Biochemist: The target is Elongator complex protein 6 from Phlebotominae: MSASVLLSCGLSEKSLVPSIFIGECSGVDGSFLVSCLLGHQFKHRNTGMLLVCLHNSFNHYIEAGLKLGYNLSNAKERKNLLVHNLISSLPEMMQSGVNVAEKCLQDILSDLELLMQAHEHTTVLIDDISVLLNVGVSENVVLNFCQELQKLTVWHPRVTVVTKMNCANIHTILFNHLFDLASTRITVKPLESGNFHDVDGKLIISHKNEEMELSEKEKSVLYHVNERNVKIFLPGEYSVSD

The starting design, a 78-residue minibinder, is: DEEEEIEERFKEKVRGLREGFREKLRDAAENGDPDNLEDAFYELRDEFRDDARDAVQEFERRMRRFRRRERRRRDGRR

In silico complex, binder last:
């Protein structure tokens, strides 16, 4: 269940923290975390959602949601979810010289205004910022883009921003800045010792400003995504062969 | 010094992957079938992820080899 996954990441079932950063190392897919967050927000009756598709399609998230027990098409139909499909617009924006990051930010601000008027809480989910780098946006501009989104959570305490970054381990300077910026950071990593049966990877979770001893600041869990659910394991509990 | 060369080679590889992605996407937009542009994007995205994974693995292999040699040098002096 998506709530169980988020609780294992130290996230409250009642409300989210101001910002969540999801950094994927190359070779793993953390989009199930976006799906868990969408499912969590779907259960809260007075929450608006804005999904920005720059990496995975909206259909990807619709299909994942149905497997997890929620229907994003219904949320969109009822105006509880707005979707920006920027993938289809990227080639035209590149040809015309449009500042992709600035265009994306303006679209987010417009939709956020609409969602906040209708809902007590709004969550913005960016899947994914690494594509901005790939289409030629500089790291400084991407950092500024993410800093502007962070400011929304300060000016509007009922706004949560979720940012996903694929291949984060090839953009280490930007990754470190975005990691430091967020309230909660989840790093998705492959297994060091290779593939194990029914284990897809590892999550490393860290929370900013948590008053804990150093040895308790990071949490590490193993995960498996199958066609019906996401399973979380403590590292010592997993057996390779059952 | 050798560590800096390994890191510099990795940074150049990453720049090349980004530039290759941009050029291929621009070419698809200018010379490809407009009806297939989104599919072309997904293909380039997947290629980039595979190439990025390969680049990281090569970088990590070179760094591990370098660190092993450094440990042997320090141990061998004693």
């Amino acid at each position: 269940m998506s709530a169980s996954v988020l609780l294992s990441c130290g996230l409250s079932e009642k409300s989210l923290v101001p910002s969540i950063f999801i950094g994927e190392c190359s070779g793993v897919d953390g989009s199930f975390l976006v799906s868990c967050l969408l499912g969590h927000q779907f259960k809260h009756r007075n929450t608006g959602m804005l999904l920005v598709c720059l990496h995975n399609s909206f259909n990807h998230y619709i299909e994942a949601g149905l497997k997890l027990g929620y229907n994003l098409s219904n949320a969109k139909e009822r105006k509880n979810l707005l979707v920006h499909n920027l993938i289809s617009s990227l080639p035209e924006m590149m040809q015309s010289g449009v500042n992709v990051a600035e265009k994306c930010l303006q679209d987010i601000l417009s939709d956020l205004e609409l969602l906040m008027q209708a809902h007590e809480h709004t969550t913005v989910l960016i899947d994914d910022i690494s594509v901005l780098l790939n289409v030629g946006v500089s790291e400084n501009v991407v950092l500024n883009f993410c800093q502007e989104l962070q400011k929304l959570t300060v000016w509007h305490p009922r706004v949560t921003v979720v940012t996903k970054m694929n291949c984060a381990n090839i953009h280490t300077i930007l990754f470190n800045h975005l990691f430091d910026l967020a309230s909660t950071r989840i790093t998705v990593k492959p297994l060091e010792s290779g593939n194990f049966h029914d284990v897809d990877g590892k999550l490393i979770i860290s929370h900013k400003n948590e008053e804990m001893e150093l040895s308790e600041k990071e949490k590490s869990v193993l995960y498996h995504v199958n066609e019906r659910n996401v399973k979380i394991f403590l590292p010592g509990e997993y057996s390779v062969s059952d | 010094d050798e560590e800096e060369e390994i890191e510099e080679r990795f940074k150049e590889k990453v720049r090349g992957l980004r530039e290759g992605f941009r050029e291929k996407l621009r070419d698809a937009a200018e010379n490809g079938d407009p009806d297939n542009l989104e599919d072309a994007f997904y293909e380039l995205r997947d290629e980039f992820r595979d190439d990025a994974r390969d680049a990281v693995q090569e970088f990590e292999r070179r760094m591990r080899r370098f660190r092993r040699r450094e440990r042997r040098r320090r141990d061998g002096r004693r």

Where do they meet?

Structural biologist: Two binder helices cover a hydrophobic patch formed by target Ile87, Leu90, Pro91, Met94, Val131 and Val135, reaching past Asn134 to loops carrying His55 and Ile170. All structures and outcomes here are computed, with no measurements behind them. Each design alters the template, meaning the best binder so far.

Biochemist: Binder Arg49 grazes target His55 and Cys167, and Arg53 rests on target Gly27. What do p.Arg49His and p.Arg53Met do?

Structural biologist: Predicted binding is about the same, so the template stays. His49 hydrogen-bonds to target Asn166 and Met53 still meets Gly27, but binder Arg18 loses its salt bridge to target Glu139. Gain and loss may cancel.

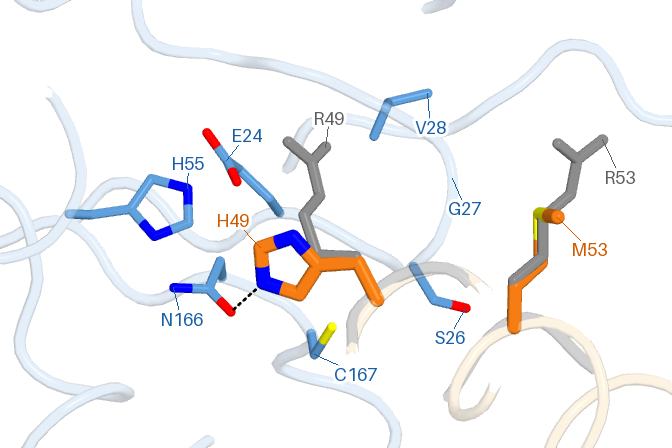
Changes p.Arg49His and p.Arg53Met, with old side chains gray, new ones orange, and target residues including Gly27, His55 and Asn166 blue. Only one of the repeated predictions is pictured each time, with dashes for its possible hydrogen bonds; the text follows the consensus of the predictions, so the two can differ.

Biochemist: In helix 2, Glu38 skims target Ile87, while Phe41 lies against target Ile87, Leu90 and Val131. What about p.Glu38Asp with p.Phe41His?

Structural biologist: The pair is predicted to weaken binding greatly and is dropped. No reliable pose emerges. Smaller, more polar histidine may suit this patch poorly, but shortening the acid could also matter.

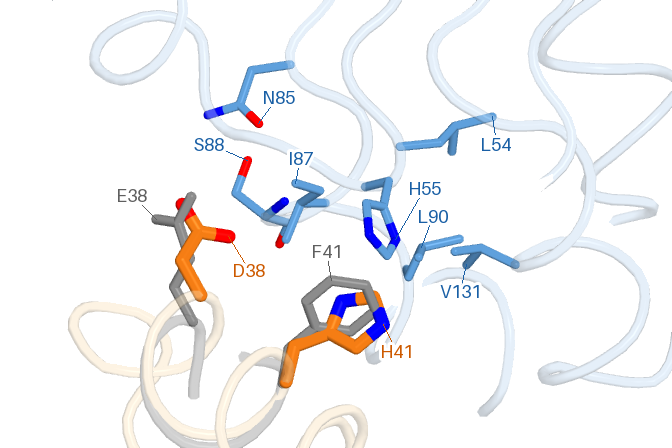
Changes p.Phe41His and p.Glu38Asp, overlaid on the template's pose near target Ile87, Leu90 and Val131.

Biochemist: And p.Arg45Ile with p.Glu60Arg? Arg45 hydrogen-bonds to the backbone of target His55, while Glu60 has no stable partner.

Structural biologist: Modelled binding hardly moves, and neither is kept. Ile45 touches target Ile87 and Val131, and Arg60 brushes target Asn169. The added nonpolar contact may only offset losses, including that hydrogen bond.

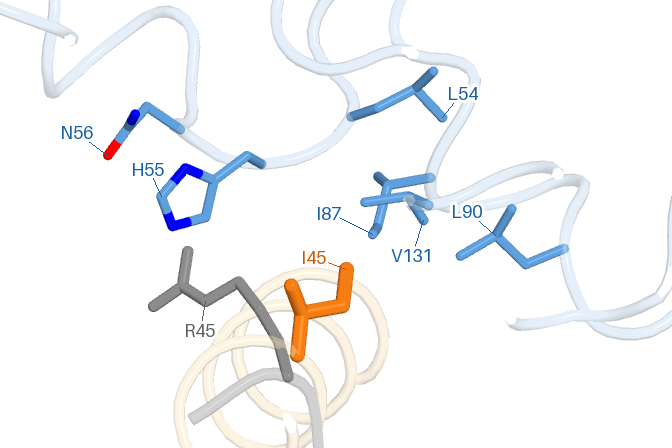
Change p.Arg45Ile beside target His55, Ile87 and Val131.

Biochemist: Binder Phe21 and Phe48 both lean on target Asn134, with Phe48 also reaching Ile170. How do p.Phe21Val and p.Phe48Tyr fare?

Structural biologist: Much weaker binding is predicted, so the template stands. The binder cannot be placed confidently. Losing one ring or adding a hydroxyl to the other could disturb the packing around Asn134.

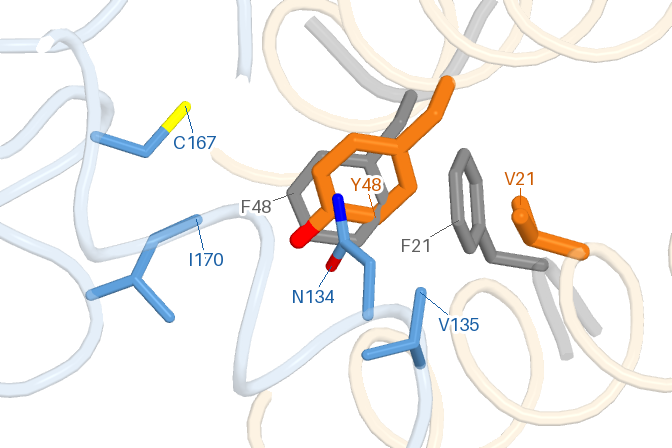
Changes p.Phe48Tyr and p.Phe21Val near target Asn134, Val135 and Ile170.

Biochemist: Binder Ala29 touches target Pro91, and Arg45 still holds target His55. Suppose p.Ala29Met accompanies p.Arg45Ile?

Structural biologist: This design is predicted to strengthen binding and becomes the template. Met29 spans target Leu90, Pro91 and Met94, while Ile45 meets target His55, Val131 and Asn134. Flexible methionine plausibly covers hydrophobic surface beyond alanine's reach. Ile45 brings no net gain in its earlier pairing, though the two may cooperate here.

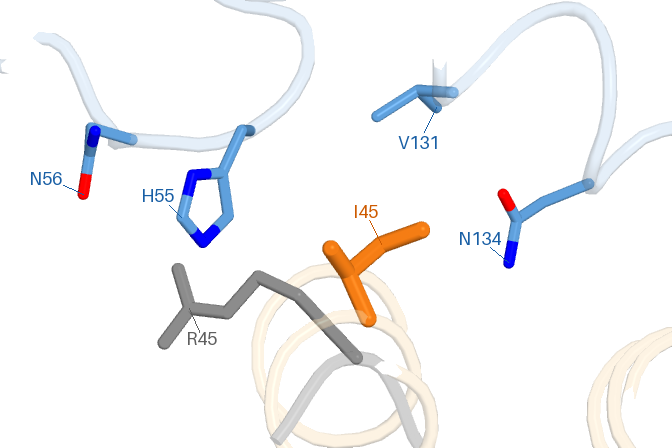
Change p.Arg45Ile among target His55, Val131 and Asn134.

Biochemist: Binder Arg26 now contacts target Met94, and Glu38 target Ile87. What follows from p.Arg26Tyr and p.Glu38Thr?

Structural biologist: Predicted binding falls sharply, and both are discarded. Each new residue keeps the old partner, yet binder Leu25, Met29 and Leu37 all leave target Leu90. Uncovering it may be the cost, with either change responsible.

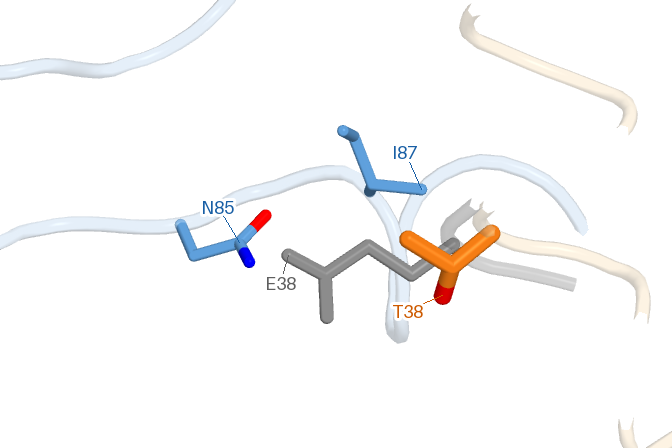
Change p.Glu38Thr beside target Asn85 and Ile87.

Biochemist: Consider p.Glu30Arg and p.Glu60Thr. Glu30 makes no lasting contact, and Glu60 only grazes target Asn169.

Structural biologist: They leave expected binding much as it is, and the template remains. Neither replacement engages the target, so these charges probably matter little to the interface.

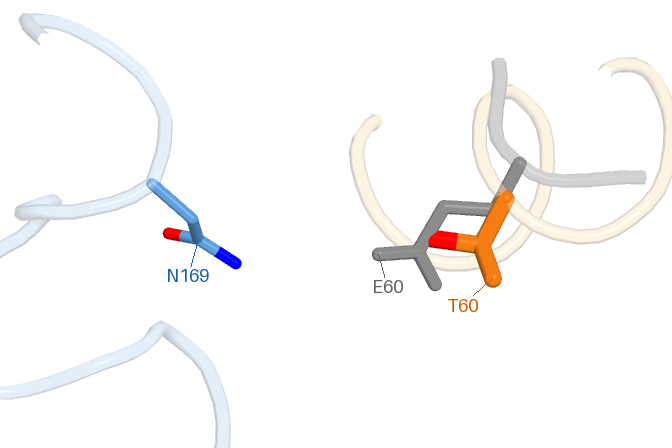
Change p.Glu60Thr with target Asn169.

Biochemist: Binder Arg18 touches target Leu133 and hydrogen-bonds to His171, while Arg49 forms salt bridges with target Glu24 and Asp128. What of p.Arg18Phe and p.Arg49Lys?

Structural biologist: The prediction is roughly level, so neither carries forward. Phe18 lies against target Leu133, Asn134 and His171, and Lys49 keeps the Glu24 bridge but loses Asp128. Aromatic packing may compensate for lost polar bonds.

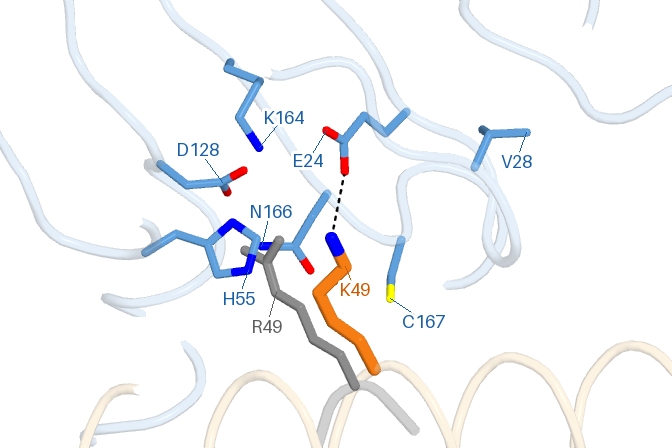
Change p.Arg49Lys near target Glu24, His55 and Asp128.

Biochemist: Binder Val14 and Val56 both touch target Ile170. What happens with p.Val14Ile and p.Val56His?

Structural biologist: Together they are predicted to strengthen binding, giving a new template. Ile14 has no persistent target contact and His56 just brushes target Ser26, which hardly explains the gain. The binder may settle differently, since its Phe10 gains target Ala168 and its Arg18 hydrogen-bonds to target Asn134.

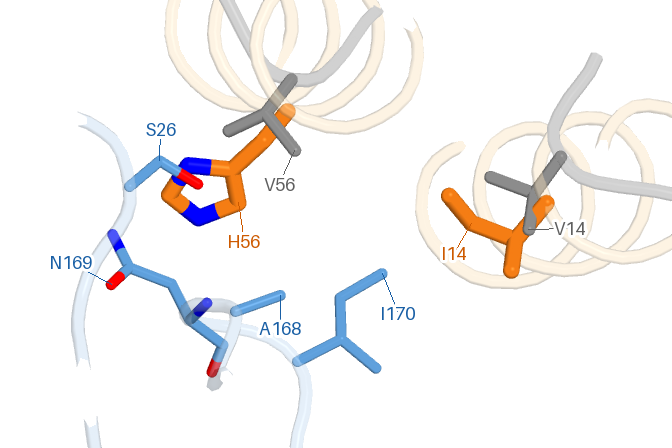
Changes p.Val56His and p.Val14Ile with target Ser26, Ala168 and Ile170.

Biochemist: How about p.Lys11Arg and p.Met29Ile? Lys11 has no regular partner, and Met29 covers target Leu90, Pro91 and Met94.

Structural biologist: Computed binding is comparable, and the template holds. Arg11 hydrogen-bonds to the backbone of target His171, while Ile29 retains methionine's partners, suggesting that another sizeable aliphatic side chain can serve there.

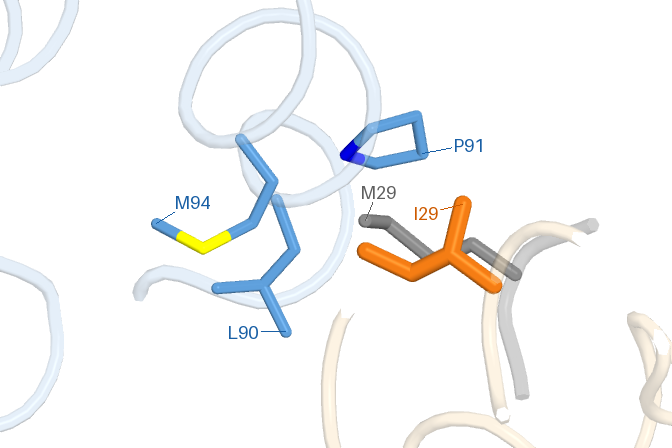
Change p.Met29Ile against target Leu90, Pro91 and Met94.

Biochemist: Binder Phe41 now sits among target Ile87, Leu90, Val131 and Val135, whereas Phe59 lacks a steady contact. What do p.Phe41Ser and p.Phe59Leu give?

Structural biologist: They are predicted to weaken binding and are set aside. Ser41 reaches only Ile87, and binder Met29 loses target Leu90 and Met94. Serine probably leaves a gap, although an indirect effect of Leu59 is possible.

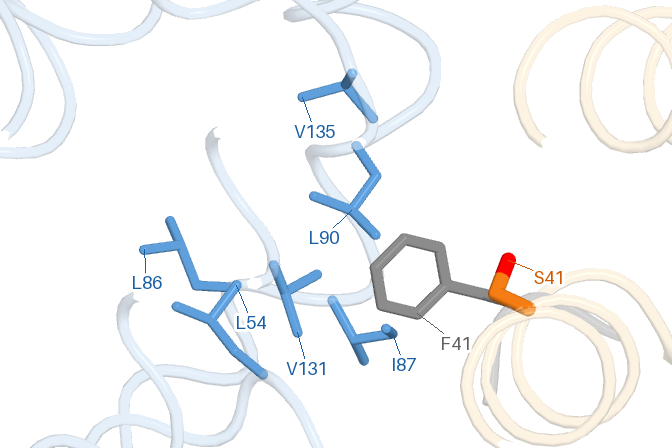
Change p.Phe41Ser among target Ile87, Leu90, Val131 and Val135.

Biochemist: What if p.Phe41Gln replaces that same ring, alongside p.Ile45Val? Ile45 contacts target His55, Val131 and Asn134.

Structural biologist: Little difference in binding is predicted, and the template is retained. Gln41 touches target Ile87 and Pro91 and hydrogen-bonds to the Ile87 backbone, while Val45 keeps His55 and Val131. That new bond may make up for the missing ring.

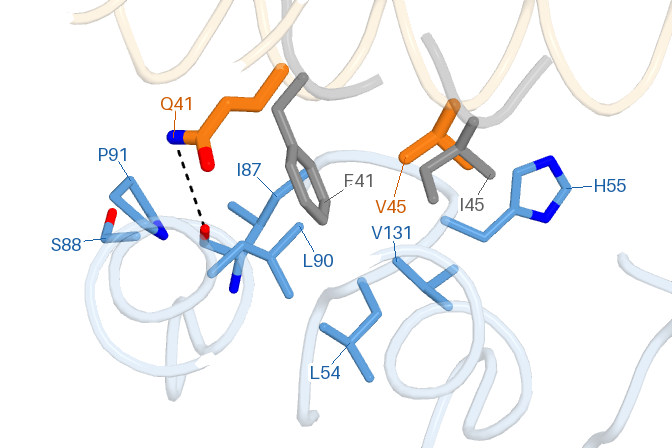
Changes p.Phe41Gln and p.Ile45Val near target His55, Ile87, Pro91 and Val131.

Biochemist: Binder Met29 and Phe41 share target Leu90 and between them span the hydrophobic patch. How do p.Met29Phe and p.Phe41Leu compare?

Structural biologist: A large predicted loss of binding rules them out. Phe29 retains only target Pro91, and Leu41 only target Ile87. Both remain hydrophobic, so shape and reach appear to matter too.

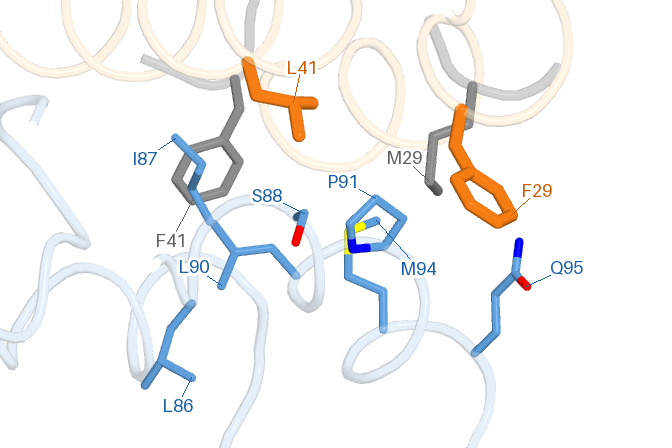
Changes p.Phe41Leu and p.Met29Phe with target Ile87, Leu90, Pro91 and Met94.

Biochemist: Take p.Phe21Ser with p.Glu60Arg. Phe21 rests on target Asn134, and Glu60 is unengaged.

Structural biologist: Binding is predicted to weaken severely, so neither is adopted. Both replacements lack stable target contacts, binder Arg18 stops packing against Asn134, and binder Arg22 leaves target Met94. Since Arg60 is tolerated in an earlier pairing, the missing ring is the likelier cause.

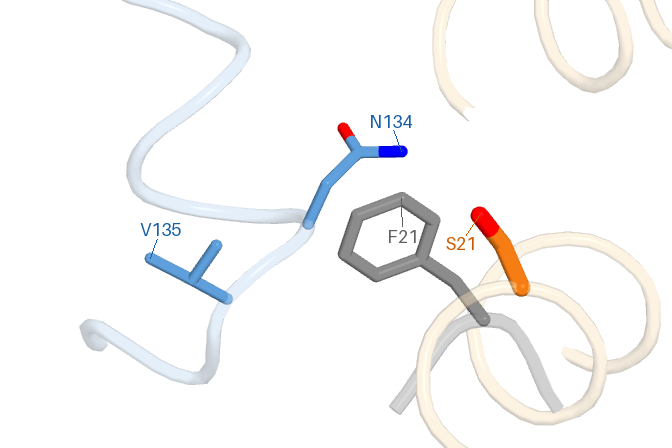
Change p.Phe21Ser beside target Asn134 and Val135.

Biochemist: Binder Glu7 has no settled partner, and Arg53 now touches target Ser26. And with p.Glu7Lys and p.Arg53His?

Structural biologist: Modelled binding stays similar, leaving the template in place. Lys7 meets target His171, and His53 hydrogen-bonds to target Ser26 and the Gly27 backbone. Such peripheral bonds may do little more than replace bonds to water.

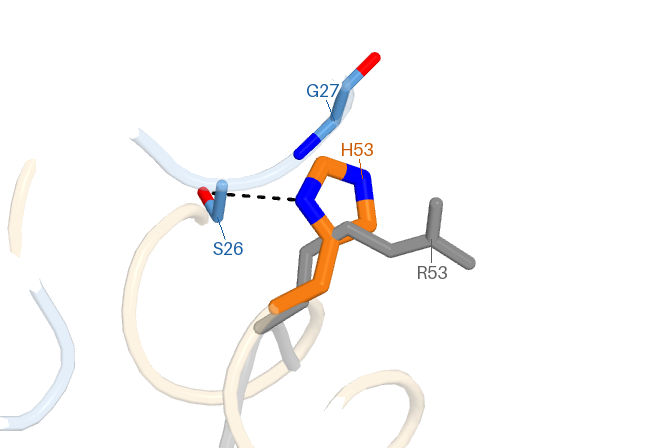
Change p.Arg53His near target Ser26 and Gly27.

Biochemist: Binder Leu25 lies on target Leu90 and Met94, sharing Leu90 with Phe41. What comes of p.Leu25Trp and p.Phe41Met?

Structural biologist: This combination is predicted to weaken binding markedly and is not kept. Trp25 meets target Pro91 and Met94, Met41 misses target Val131 and Val135, and binder Met29 loses Leu90 and Pro91. The bulky indole may crowd its neighbor, while methionine incompletely replaces the ring.

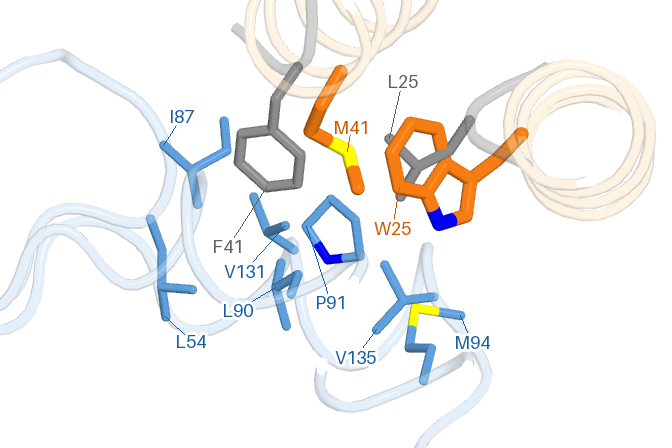
Changes p.Phe41Met and p.Leu25Trp among target Ile87, Leu90, Pro91 and Met94.

Biochemist: Binder Arg22 touches target Met94 and hydrogen-bonds to the backbone of Leu133 and Asn134. Phe48 also meets Asn134. What about p.Arg22Lys and p.Phe48Leu?

Structural biologist: Expected binding drops steeply, so the template stays. Lys22 keeps only Met94, while Leu48 touches target Asn134 and Val135. Lysine may be unable to reproduce arginine's forked hydrogen bonding, but the lost ring could contribute as well.

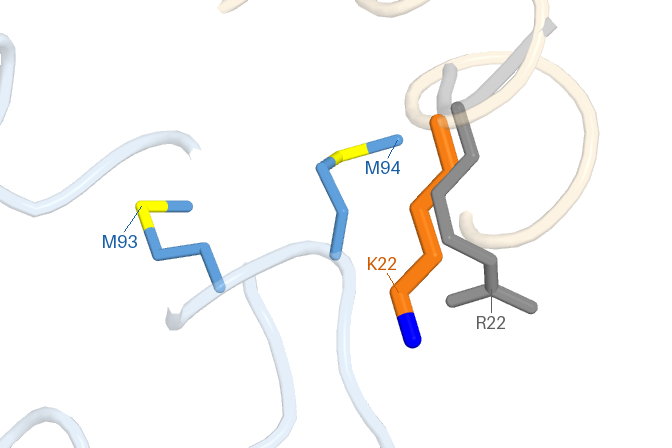
Change p.Arg22Lys near target Met93 and Met94, with the old binder overlaid on the new pose.

Biochemist: Which design comes out best overall?

Structural biologist: The one carrying p.Val14Ile, p.Ala29Met, p.Arg45Ile and p.Val56His, which has a confidently modelled interface and is predicted to bind more strongly than the start: DEEEEIEERFKEKIRGLREGFREKLRDAMENGDPDNLEDAFYELIDEFRDDARDAHQEFERRMRRFRRRERRRRDGRR

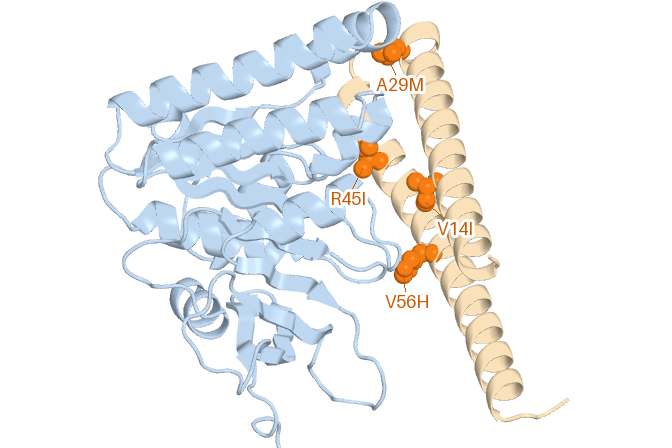
The final complex, with the target pale blue, the binder pale orange and side chains that differ from the start as orange spheres.

Biochemist: So what does this target want from a binder?

Structural biologist: The predictions favor well-fitted aliphatic side chains over target Leu90, Pro91 and Met94: leucine at binder position 25, and methionine or isoleucine at 29. Binder Phe41 and Ile45 extend that cover toward target Val131, though a backbone-bonding Gln41 paired with Val45 does comparably.

Around target Asn134, they favor keeping binder Phe21 and Phe48 for packing and Arg22 for backbone hydrogen bonds. Binder Arg49 complements target Glu24 and Asp128, but appears more replaceable.

They disfavor designs with small residues at binder position 21, aromatic bulk at 25 or 29, a shortened Glu38, or histidine, serine, leucine or methionine at 41. These changes all come in pairs, so individual blame is uncertain. Extra hydrogen bonds at the rim bring little predicted benefit, which makes the fit over the hydrophobic patch and around Asn134 the first thing to preserve.